The target is a GIY-YIG domain-containing protein from Chloroflexota, possibly just one domain of it. The site spans helices, strands and their neighbouring loops, along with stretches near both ends of the chain. The binder is a 120-residue nanobody, and both chains are numbered sequentially rather than by an antibody scheme. Every structure and outcome here is computed, not measured.

Target sequence: MTATGKPTGEHSGSLPDSSGTYGLLLALPQSVQLRIGALGECRFETGWYVYLGSALGPGGLSARVGRHIGAQGRMHWHIDYLTRVAEVVRVGWRVGVERRECGWAQAVGGWPGARLALARFGASDCRCDTHLWTFSEQPDLARLPGAIALLDLAEPLP

Starting nanobody: QVQLQESGGGLVQAGGSLRLSCAASGRTDGIFKMAWFRQTPGKEREFVAAIRWRAGTTLYADSVKGRLTISRGNAKNTVSLQMNVLKPDDTAVYYCAARAFVDGEIYVYWGQGTQVTVSS

Structure prediction before any mutation:
């Protein structure tokens, strides 16, 4: 707040508009059952989830990730169904035009405690087992391969 | 780019109720979290409650659990704080806050505040 009482925007982070690969860390507070497009009825246990995706289209990372975390209207991707009930608490990304999401999905599958959340989730245009992994303990997105940027979205500001 | 306006504050007897509202205008399509904070003179601003816009998940400070409820308001781009069983300790200026994704950047916006006074 300013001394004059004028509202001001306080900058707290950014995502570039360039192409890139990203990971989302999600918190699911209670188990749910969801109908997810062609995947049908899917059960998700309470816990932590890591989703991997690519942002190679118009607007790049900022547009794609903004859709996942913002007040977007229509369901489009598998992840859109999950973000209706789970909170995106952290985003990790790496810029570049290479499609790294499958390699990142394989890497996350090897992290301690990783379990396949749902077969073929987010993998409609590739041969990966899944792009969505689940964990009982909070995983660390900083483990994603390469030099990545991170943005925290959890908790209200002071 | 985002403007927040609180309303609904006032004077109320201990044990009474108030409903605060916060309306967001401007570039609101990127809002992903809204919250209420409160502040008494001489103290730091205190978290009260938050709601995630898409998931609807709520979070409360321990001091207000069971008495205060944050929810989406009836009007578009609004949040409400239903305040029940009010205590003199709830006297404060209540601020609405929003986290929003605007043009690739994340910002926190604050309202001007609305005074709540609880008399014994």
């Amino acid at each position: 707040m300013t001394a004059t009482g004028k509202p001001t925007g306080e900058h707290s982070g950014s995502l570039p508009d360039s192409s890139g690969t990203y990971g989302l860390l999600l918190a699911l507070p209670q188990s749910v059952q969801l109908r997810i497009g062609a995947l049908g009825e899917c059960r998700f246990e309470t816990g932590w989830y890591v989703y991997l995706g690519s942002a190679l289209g118009p607007g790049g990372l900022s547009a794609r990730v903004g859709r996942h975390i913002g007040a977007q209207g229509r369901m489009h991707w598998h992840i859109d169904y999950l973000t209706r009930v789970a909170e995106v608490v952290r985003v990790g990304w790496r810029v570049g035009v290479e499609r790294r999401e499958c390699g990142w999905a394989q890497a996350v599958g090897g992290w301690p405690g990783a379990r396949l959340a749902l077969a073929r989730f987010g993998a409609s245009d590739c041969r990966c087992d899944t792009h969505l992994w689940t964990f009982s303990e909070q995983p660390d997105l900083a483990r994603l391969p390469g030099a990545i940027a991170l943005l925290d979205l959890a908790e209200p500001l002071p | 780019q985002v403007q927040l306006q609180e309303s609904g504050g006032g004077l109320v007897q201990a044990g009474g109720s108030l409903r605060l509202s916060c309306a967001a205008s401007g570039r609101t399509d990127g809002i992903f979290k809204m919250a209420w904070f409160r502040q008494t003179p001489g103290k730091e601003r205190e978290f009260v409650a938050a709601i995630r816009w898409r998931a609807g998940t709520t979070l409360y400070a321990d001091s207000v659990k069971g008495r205060l409820t944050i929810s989406r308001g009836n009007a578009k781009n609004t949040v409400s704080l239903q305040m029940n069983v009010l205590k003199p300790d709830d006297t404060a200026v209540y601020y609405c806050a929003a986290r929003a994704f605007v043009d690739g950047e994340i910002y926190v916006y604050w309202g001007q505040g609305t005074q709540v006074t609880v008399s014994s």

## Round 1: W53L and T57I

Both swaps are in the binder's CDR2, where neither W53 nor T57 touches the target consistently. With W53L and T57I installed, the nanobody is predicted to be a superior binder, and both carry forward.

I57 lies against target P29, A86 and E87, while L53 has no lasting contact yet. Isoleucine probably suits this partly nonpolar patch better than threonine, though neither swap is tested alone.

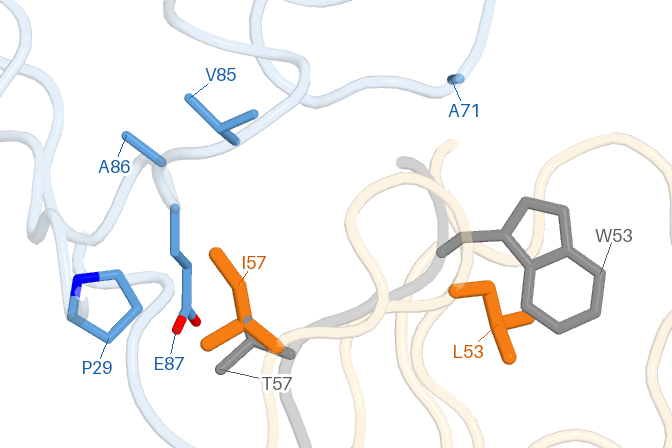
T57I and W53L near target P29, A71, A86 and E87, with old side chains gray, new ones orange and target residues blue. The close-ups each come from a single predicted structure, whose polar contacts are dashed; only those that persist from model to model count as bonds in the text.

## Round 2: Y107K

In CDR3, Y107 rests on target G9, E10 and H11. In the models, the Y107K form performs better than the best design so far, and the swap is kept.

K107 finds no steady partner, but binder F101 gains contact with target L151, and binder I106 with target L153. Releasing the target's N-terminal stretch may let CDR3 settle onto these leucines.

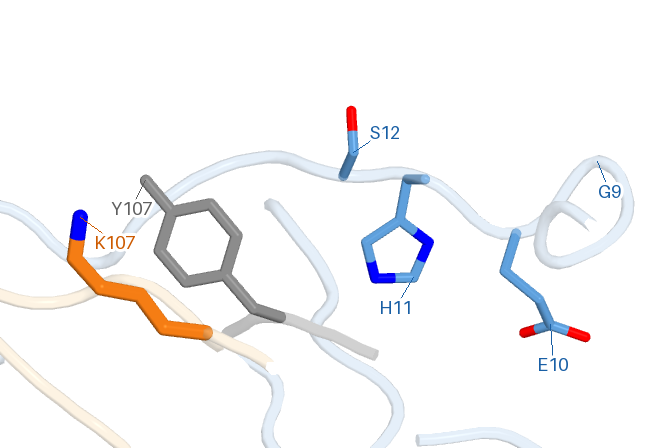
Y107K beside target G9, E10, H11 and S12.

## Round 3: R54L

R54 in CDR2 lies along target G70, A71, T83 and R84, hydrogen bonding to T83 and the backbone of G70 and Q72. With R54L, the binder is expected to bind about as tightly, so R54 stays.

Leucine covers the same residues without the hydrogen bonds, which suggests that packing matters more here than arginine's polar tip.

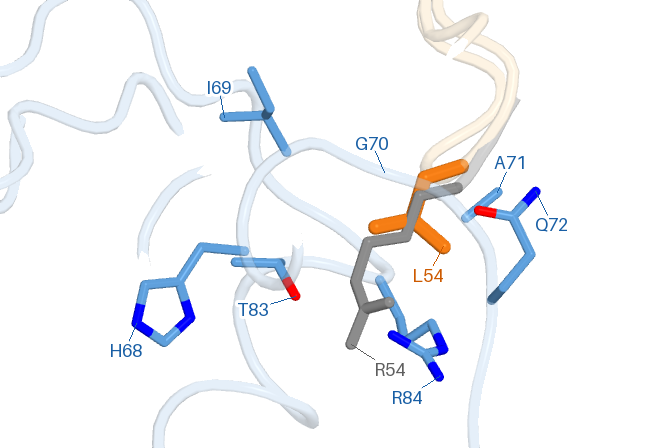
R54L among target G70, A71, Q72, T83 and R84.

## Round 4: D103T

D103 in CDR3 only grazes target S62. Against the best design so far, D103T is predicted to be about equivalent and is not adopted.

Threonine brushes target L15 and S62. The position seems too peripheral for its charge to matter much.

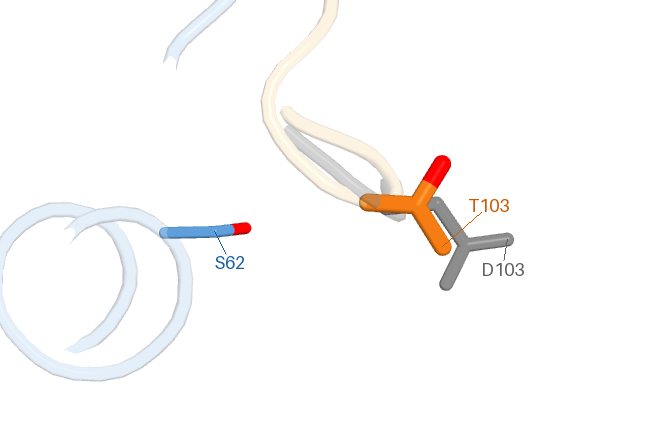
D103T next to target S62.

## Round 5: R52K and G104S

R52 in CDR2 forms a salt bridge with target E87 and a hydrogen bond to the V88 backbone. In CDR3, the G104 backbone bonds to target L15 and S62. The variant should, by prediction, bind less tightly than the best design so far and is dropped.

K52 keeps the salt bridge but loses the backbone bond. S104 keeps both partners, yet CDR3 loses the leucine contacts gained in round 2. Either loss could be responsible.

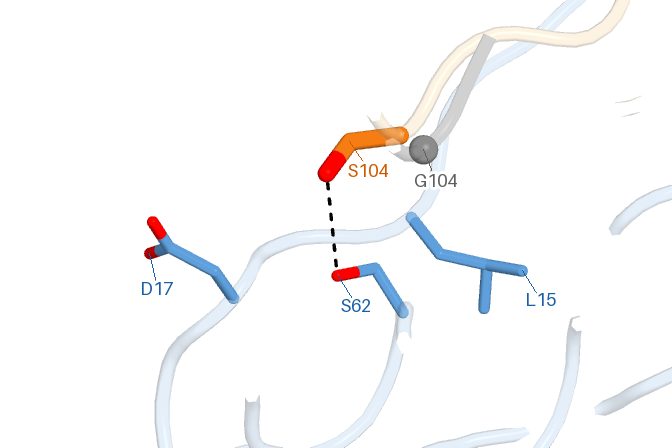
G104S beside target L15, D17 and S62.

## Round 6: I57L

I57 in CDR2 sits on target P29, A86 and E87. With I57L installed, the nanobody is modelled as an inferior binder, so I57 stays.

Leucine touches the same residues, while binder R54 loses target A71. The contacts do not clearly explain the result, though isoleucine's branching may fit better.

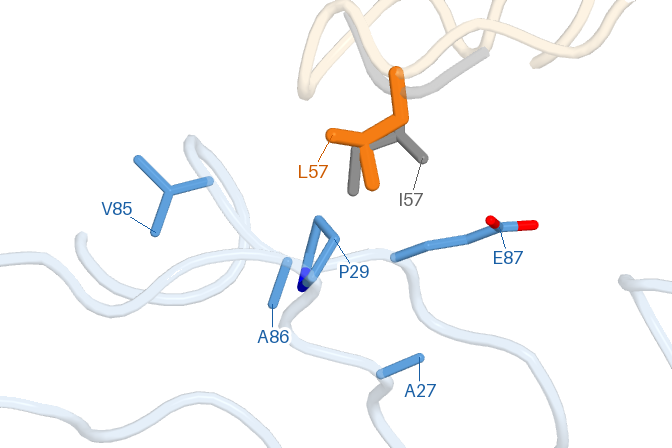
I57L against target P29, A86 and E87.

## Round 7: L53T and R54P

In CDR2, L53 now touches target A71, and R54 spans target G70, A71, T83 and R84. The doubly swapped form is predicted to perform worse than the best design so far and is set aside.

T53 has no stable contact, and P54 reaches only target A71. Lost packing is a likely cause, and proline may also distort the loop.

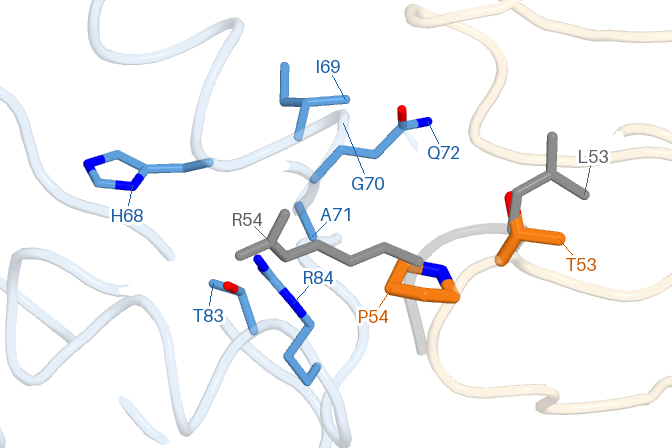
R54P and L53T near target G70, A71, T83 and R84.

## Round 8: R52W and F101S

R52 in CDR2 engages target E87 and V88, while F101 in CDR3 nestles among target L15, S62, G66, I69 and L151. With R52W and F101S, the binder is expected to bind far less tightly, and both are discarded.

The variant cannot be placed reliably, so its contacts are unknown. Removing a salt bridge and a large hydrophobic ring together plausibly unseats both loops.

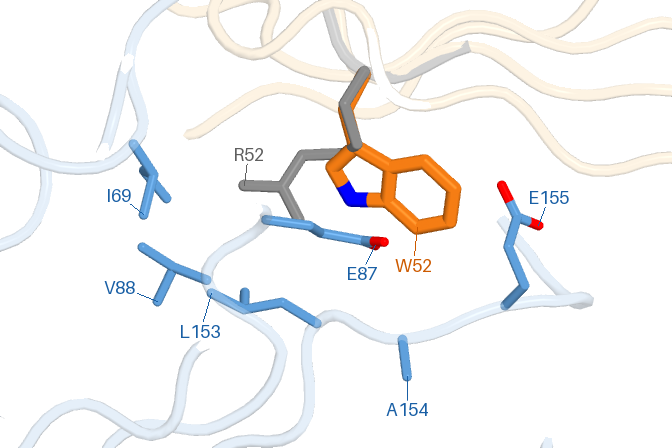
R52W near target E87, V88 and L153, with the variant laid onto the earlier design's pose.

## Round 9: A55E

A55 in CDR2 touches target V85. Compared with the best design so far, predicted binding for A55E is weaker, so alanine stays.

The pose shifts. E55 meets target R84, and binder R52 loses its packing against target E87 and its bond to V88. A longer, charged side chain apparently does not fit the earlier arrangement.

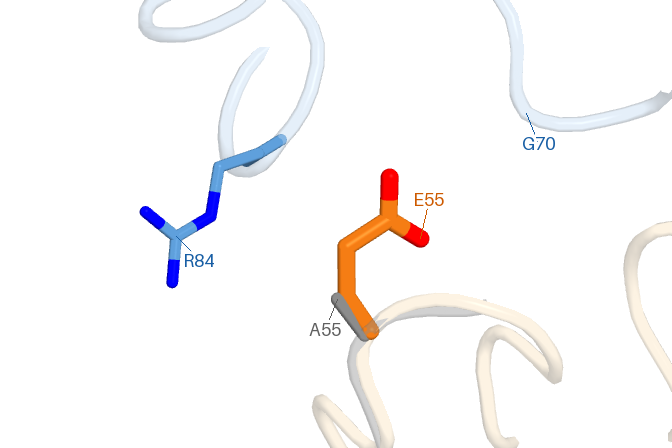
A55E near target G70 and R84, with the old binder laid onto the new pose.

## Round 10: I31Q and F32H

In CDR1, I31 skims target A71 and F32 leans on target I69. The variant is predicted to bind less tightly than the best design so far and is not kept.

Q31 remains marginal, and H32 only brushes target I69 and L153. Polar histidine is probably a poorer partner for these hydrophobic residues, though I31Q may contribute.

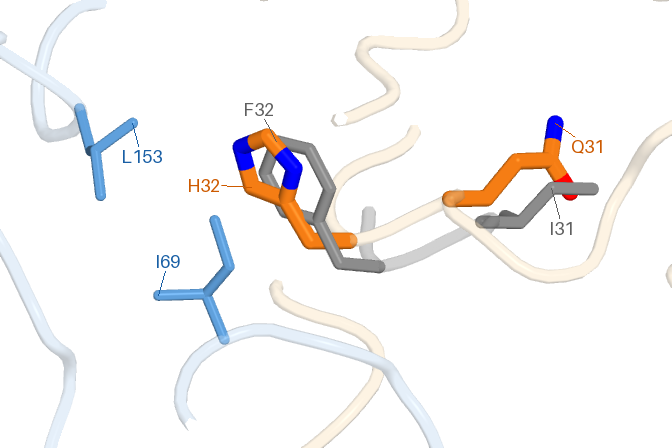
F32H and I31Q with target I69 and L153.

## Round 11: A97V and G104K

In CDR3, A97 has no regular target contact, and the G104 backbone bonds to target L15 and S62. With A97V and G104K installed, the nanobody is computed to be an inferior binder, and neither carries forward.

V97 grazes target P158, and K104 gains a salt bridge with target D17. As with G104S, binder F101 loses target L151 and binder I106 loses target L153, so a side chain at 104 may displace CDR3.

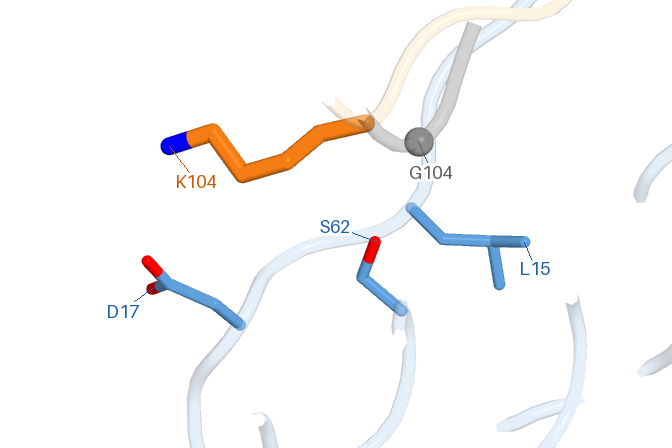
G104K beside target L15, D17 and S62.

## Round 12: A55I

The methyl group of binder A55 rests on target V85. In the models, the A55I form performs worse than the best design so far and is dropped.

I55 spreads across target V85, A86 and E87, while binder I57 loses the latter two. Together with A55E, this suggests that a larger residue here disrupts its neighbours' contacts.

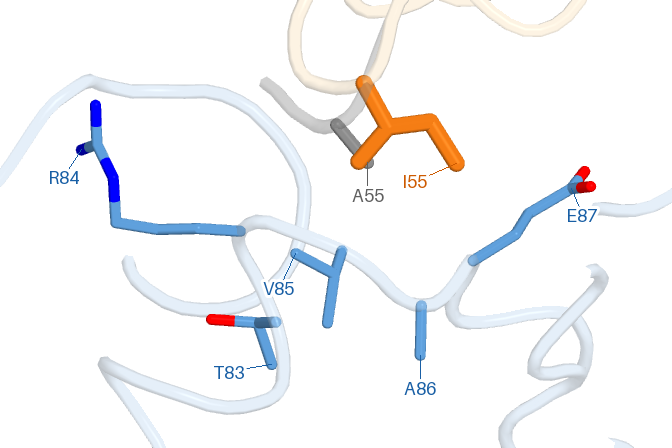
A55I against target V85, A86 and E87.

## Round 13: R54F and G104R

Binder R54 covers target G70, A71, T83 and R84, and binder G104 bonds to target L15 and S62. With R54F and G104R, the binder is expected to bind far less tightly, so neither is kept.

F54 touches target A71, Q72 and R84, and CDR2 loses contacts with target V85 and V88. R104 forms a salt bridge with target D17. The rigid ring may dislodge CDR2, but the two effects cannot be separated.

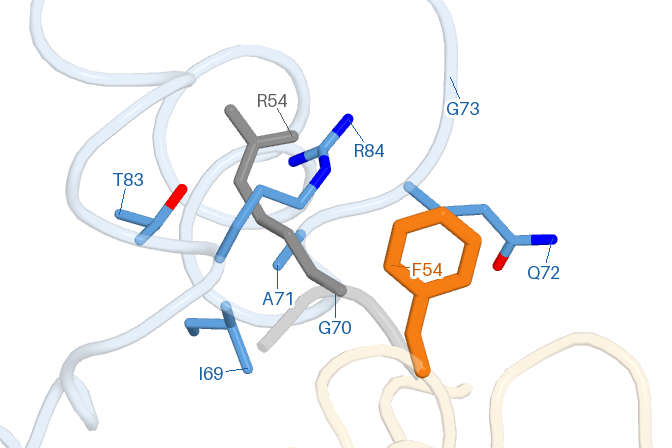
R54F among target G70, A71, Q72, T83 and R84.

## Round 14: F32M and F101Y

Binder F32 and F101 share target I69, and F101 also meets target L15, S62, G66 and L151. Relative to the best design so far, predicted binding is much weaker, and the pair is discarded.

M32 retains its contact. Y101 hydrogen bonds to target S62 but leaves both leucines, and binder G104 loses its own bond to that serine. The added hydroxyl may pull the ring from its hydrophobic seat, although F32M could share the blame.

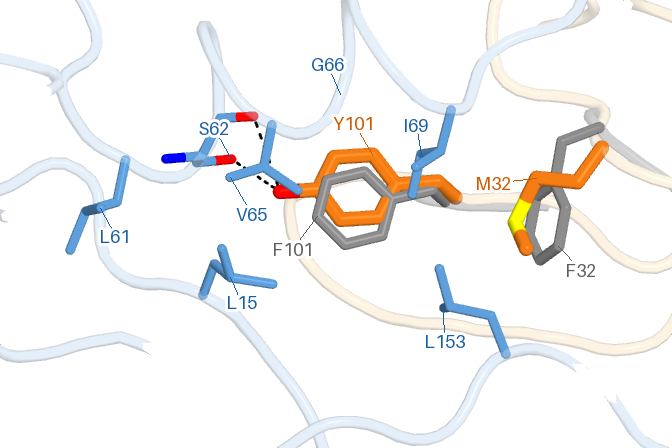
F101Y and F32M near target L15, S62, G66 and I69.

## Round 15: K33A and I106V

K33 in CDR1 lies against target E155, and I106 in CDR3 against target L151 and L153. The variant should, by prediction, bind more tightly than the best design so far, and both swaps carry forward.

A33 makes no steady contact and V106 keeps only target L151, but binder R52 now packs against target L153 and bonds to its backbone. One or both smaller side chains may make room for this.

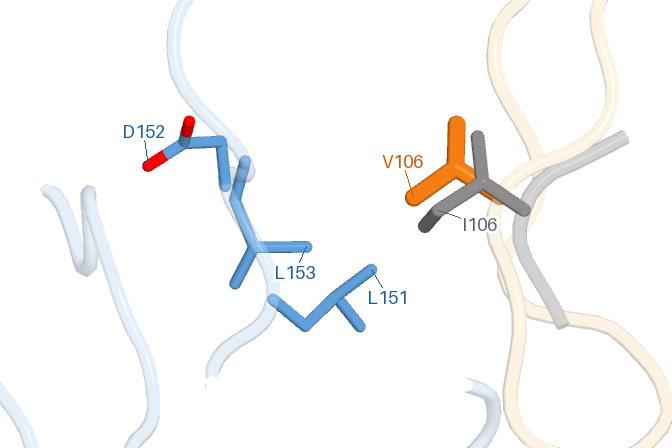
I106V beside target L151, D152 and L153.

## Round 16: L53V and R54Q

Binder L53 touches target A71, while R54 covers target G70, A71, T83 and R84 and bonds to T83 and the D80 backbone. With L53V and R54Q installed, the nanobody is predicted to be an inferior binder, and both are dropped.

V53 loses steady contact and Q54 reaches only target A71. As in round 7, reduced packing is the likely cost.

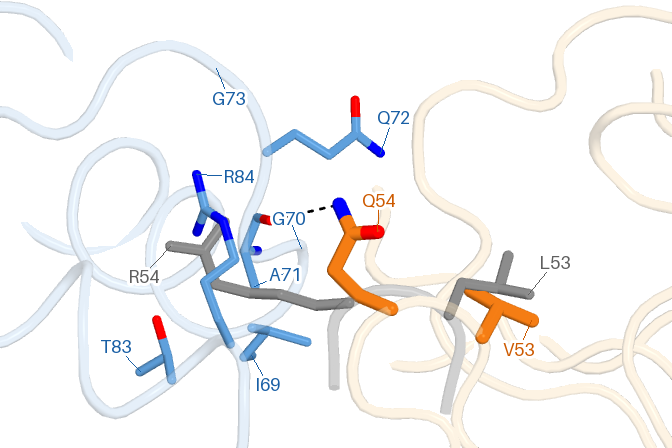
R54Q and L53V near target G70, A71, T83 and R84.

## Round 17: L59W and R99V

L59 in CDR2 rests on target E155 and L157. R99 in CDR3 forms a salt bridge with target E155, touches P156 and bonds to the backbone of L153 and A154. The new form is modelled as performing worse than the best design so far and is not kept.

W59 only skims target A154 and L157, and V99 lies against target P156 and L157 without polar bonds. Either swap could loosen the hold on the target's C-terminal tail.

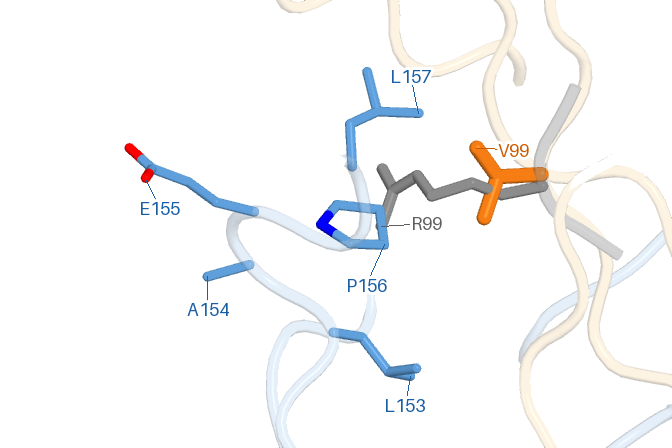
R99V along target L153, A154, E155, P156 and L157.

## Round 18: F101K and E105T

In CDR3, F101 sits among target L15, S62, V65, G66, I69 and L151, and E105 touches target S14. With F101K and E105T, the binder is expected to bind far less tightly, and both are discarded.

No dependable pose emerges. A charge in this largely hydrophobic pocket is the likelier problem, though it is not tested alone.

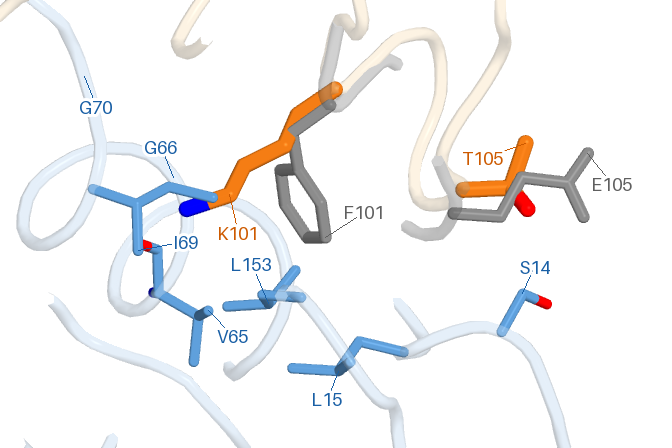
F101K and E105T near target S14, L15, V65 and I69, with the variant laid onto the earlier design's pose.

## What the target wants

The overall best design comes from round 15 and carries K33A, W53L, T57I, I106V and Y107K. It is predicted to bind far better than the start, with a confidently modelled interface.

Final nanobody: QVQLQESGGGLVQAGGSLRLSCAASGRTDGIFAMAWFRQTPGKEREFVAAIRLRAGITLYADSVKGRLTISRGNAKNTVSLQMNVLKPDDTAVYYCAARAFVDGEVKVYWGQGTQVTVSS

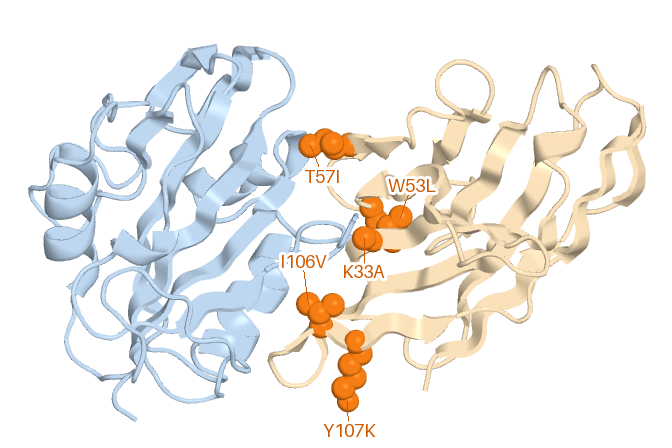
The final complex, with the target pale blue, the binder pale orange and side chains that differ from the start as orange spheres.

In CDR2, the predictions favor arginine at 52 to engage target E87 and nearby backbone, and a flexible side chain with a nonpolar stretch at 54, either arginine or leucine. They also favor a small alanine at 55 against target V85, and isoleucine over leucine at 57. Leucines at 53 and 59 add packing.

Elsewhere, the evidence comes mostly from paired swaps and is less certain. It favors phenylalanine at 101 in the pocket lined by target L15, V65, I69 and L151, and phenylalanine at 32 against target I69. Glycine at 104 pairs with the target L15 backbone, and arginine at 99 holds the target's tail. Smaller residues at 33 and 106 are favored together, and lysine is preferred to tyrosine at 107.

The predictions argue against polar groups at binder position 101, added bulk at 55 or 104, and swaps at 54 that give up packing against target G70 and T83. In these models, a new salt bridge or hydrogen bond does not make up for disturbing the packing around it.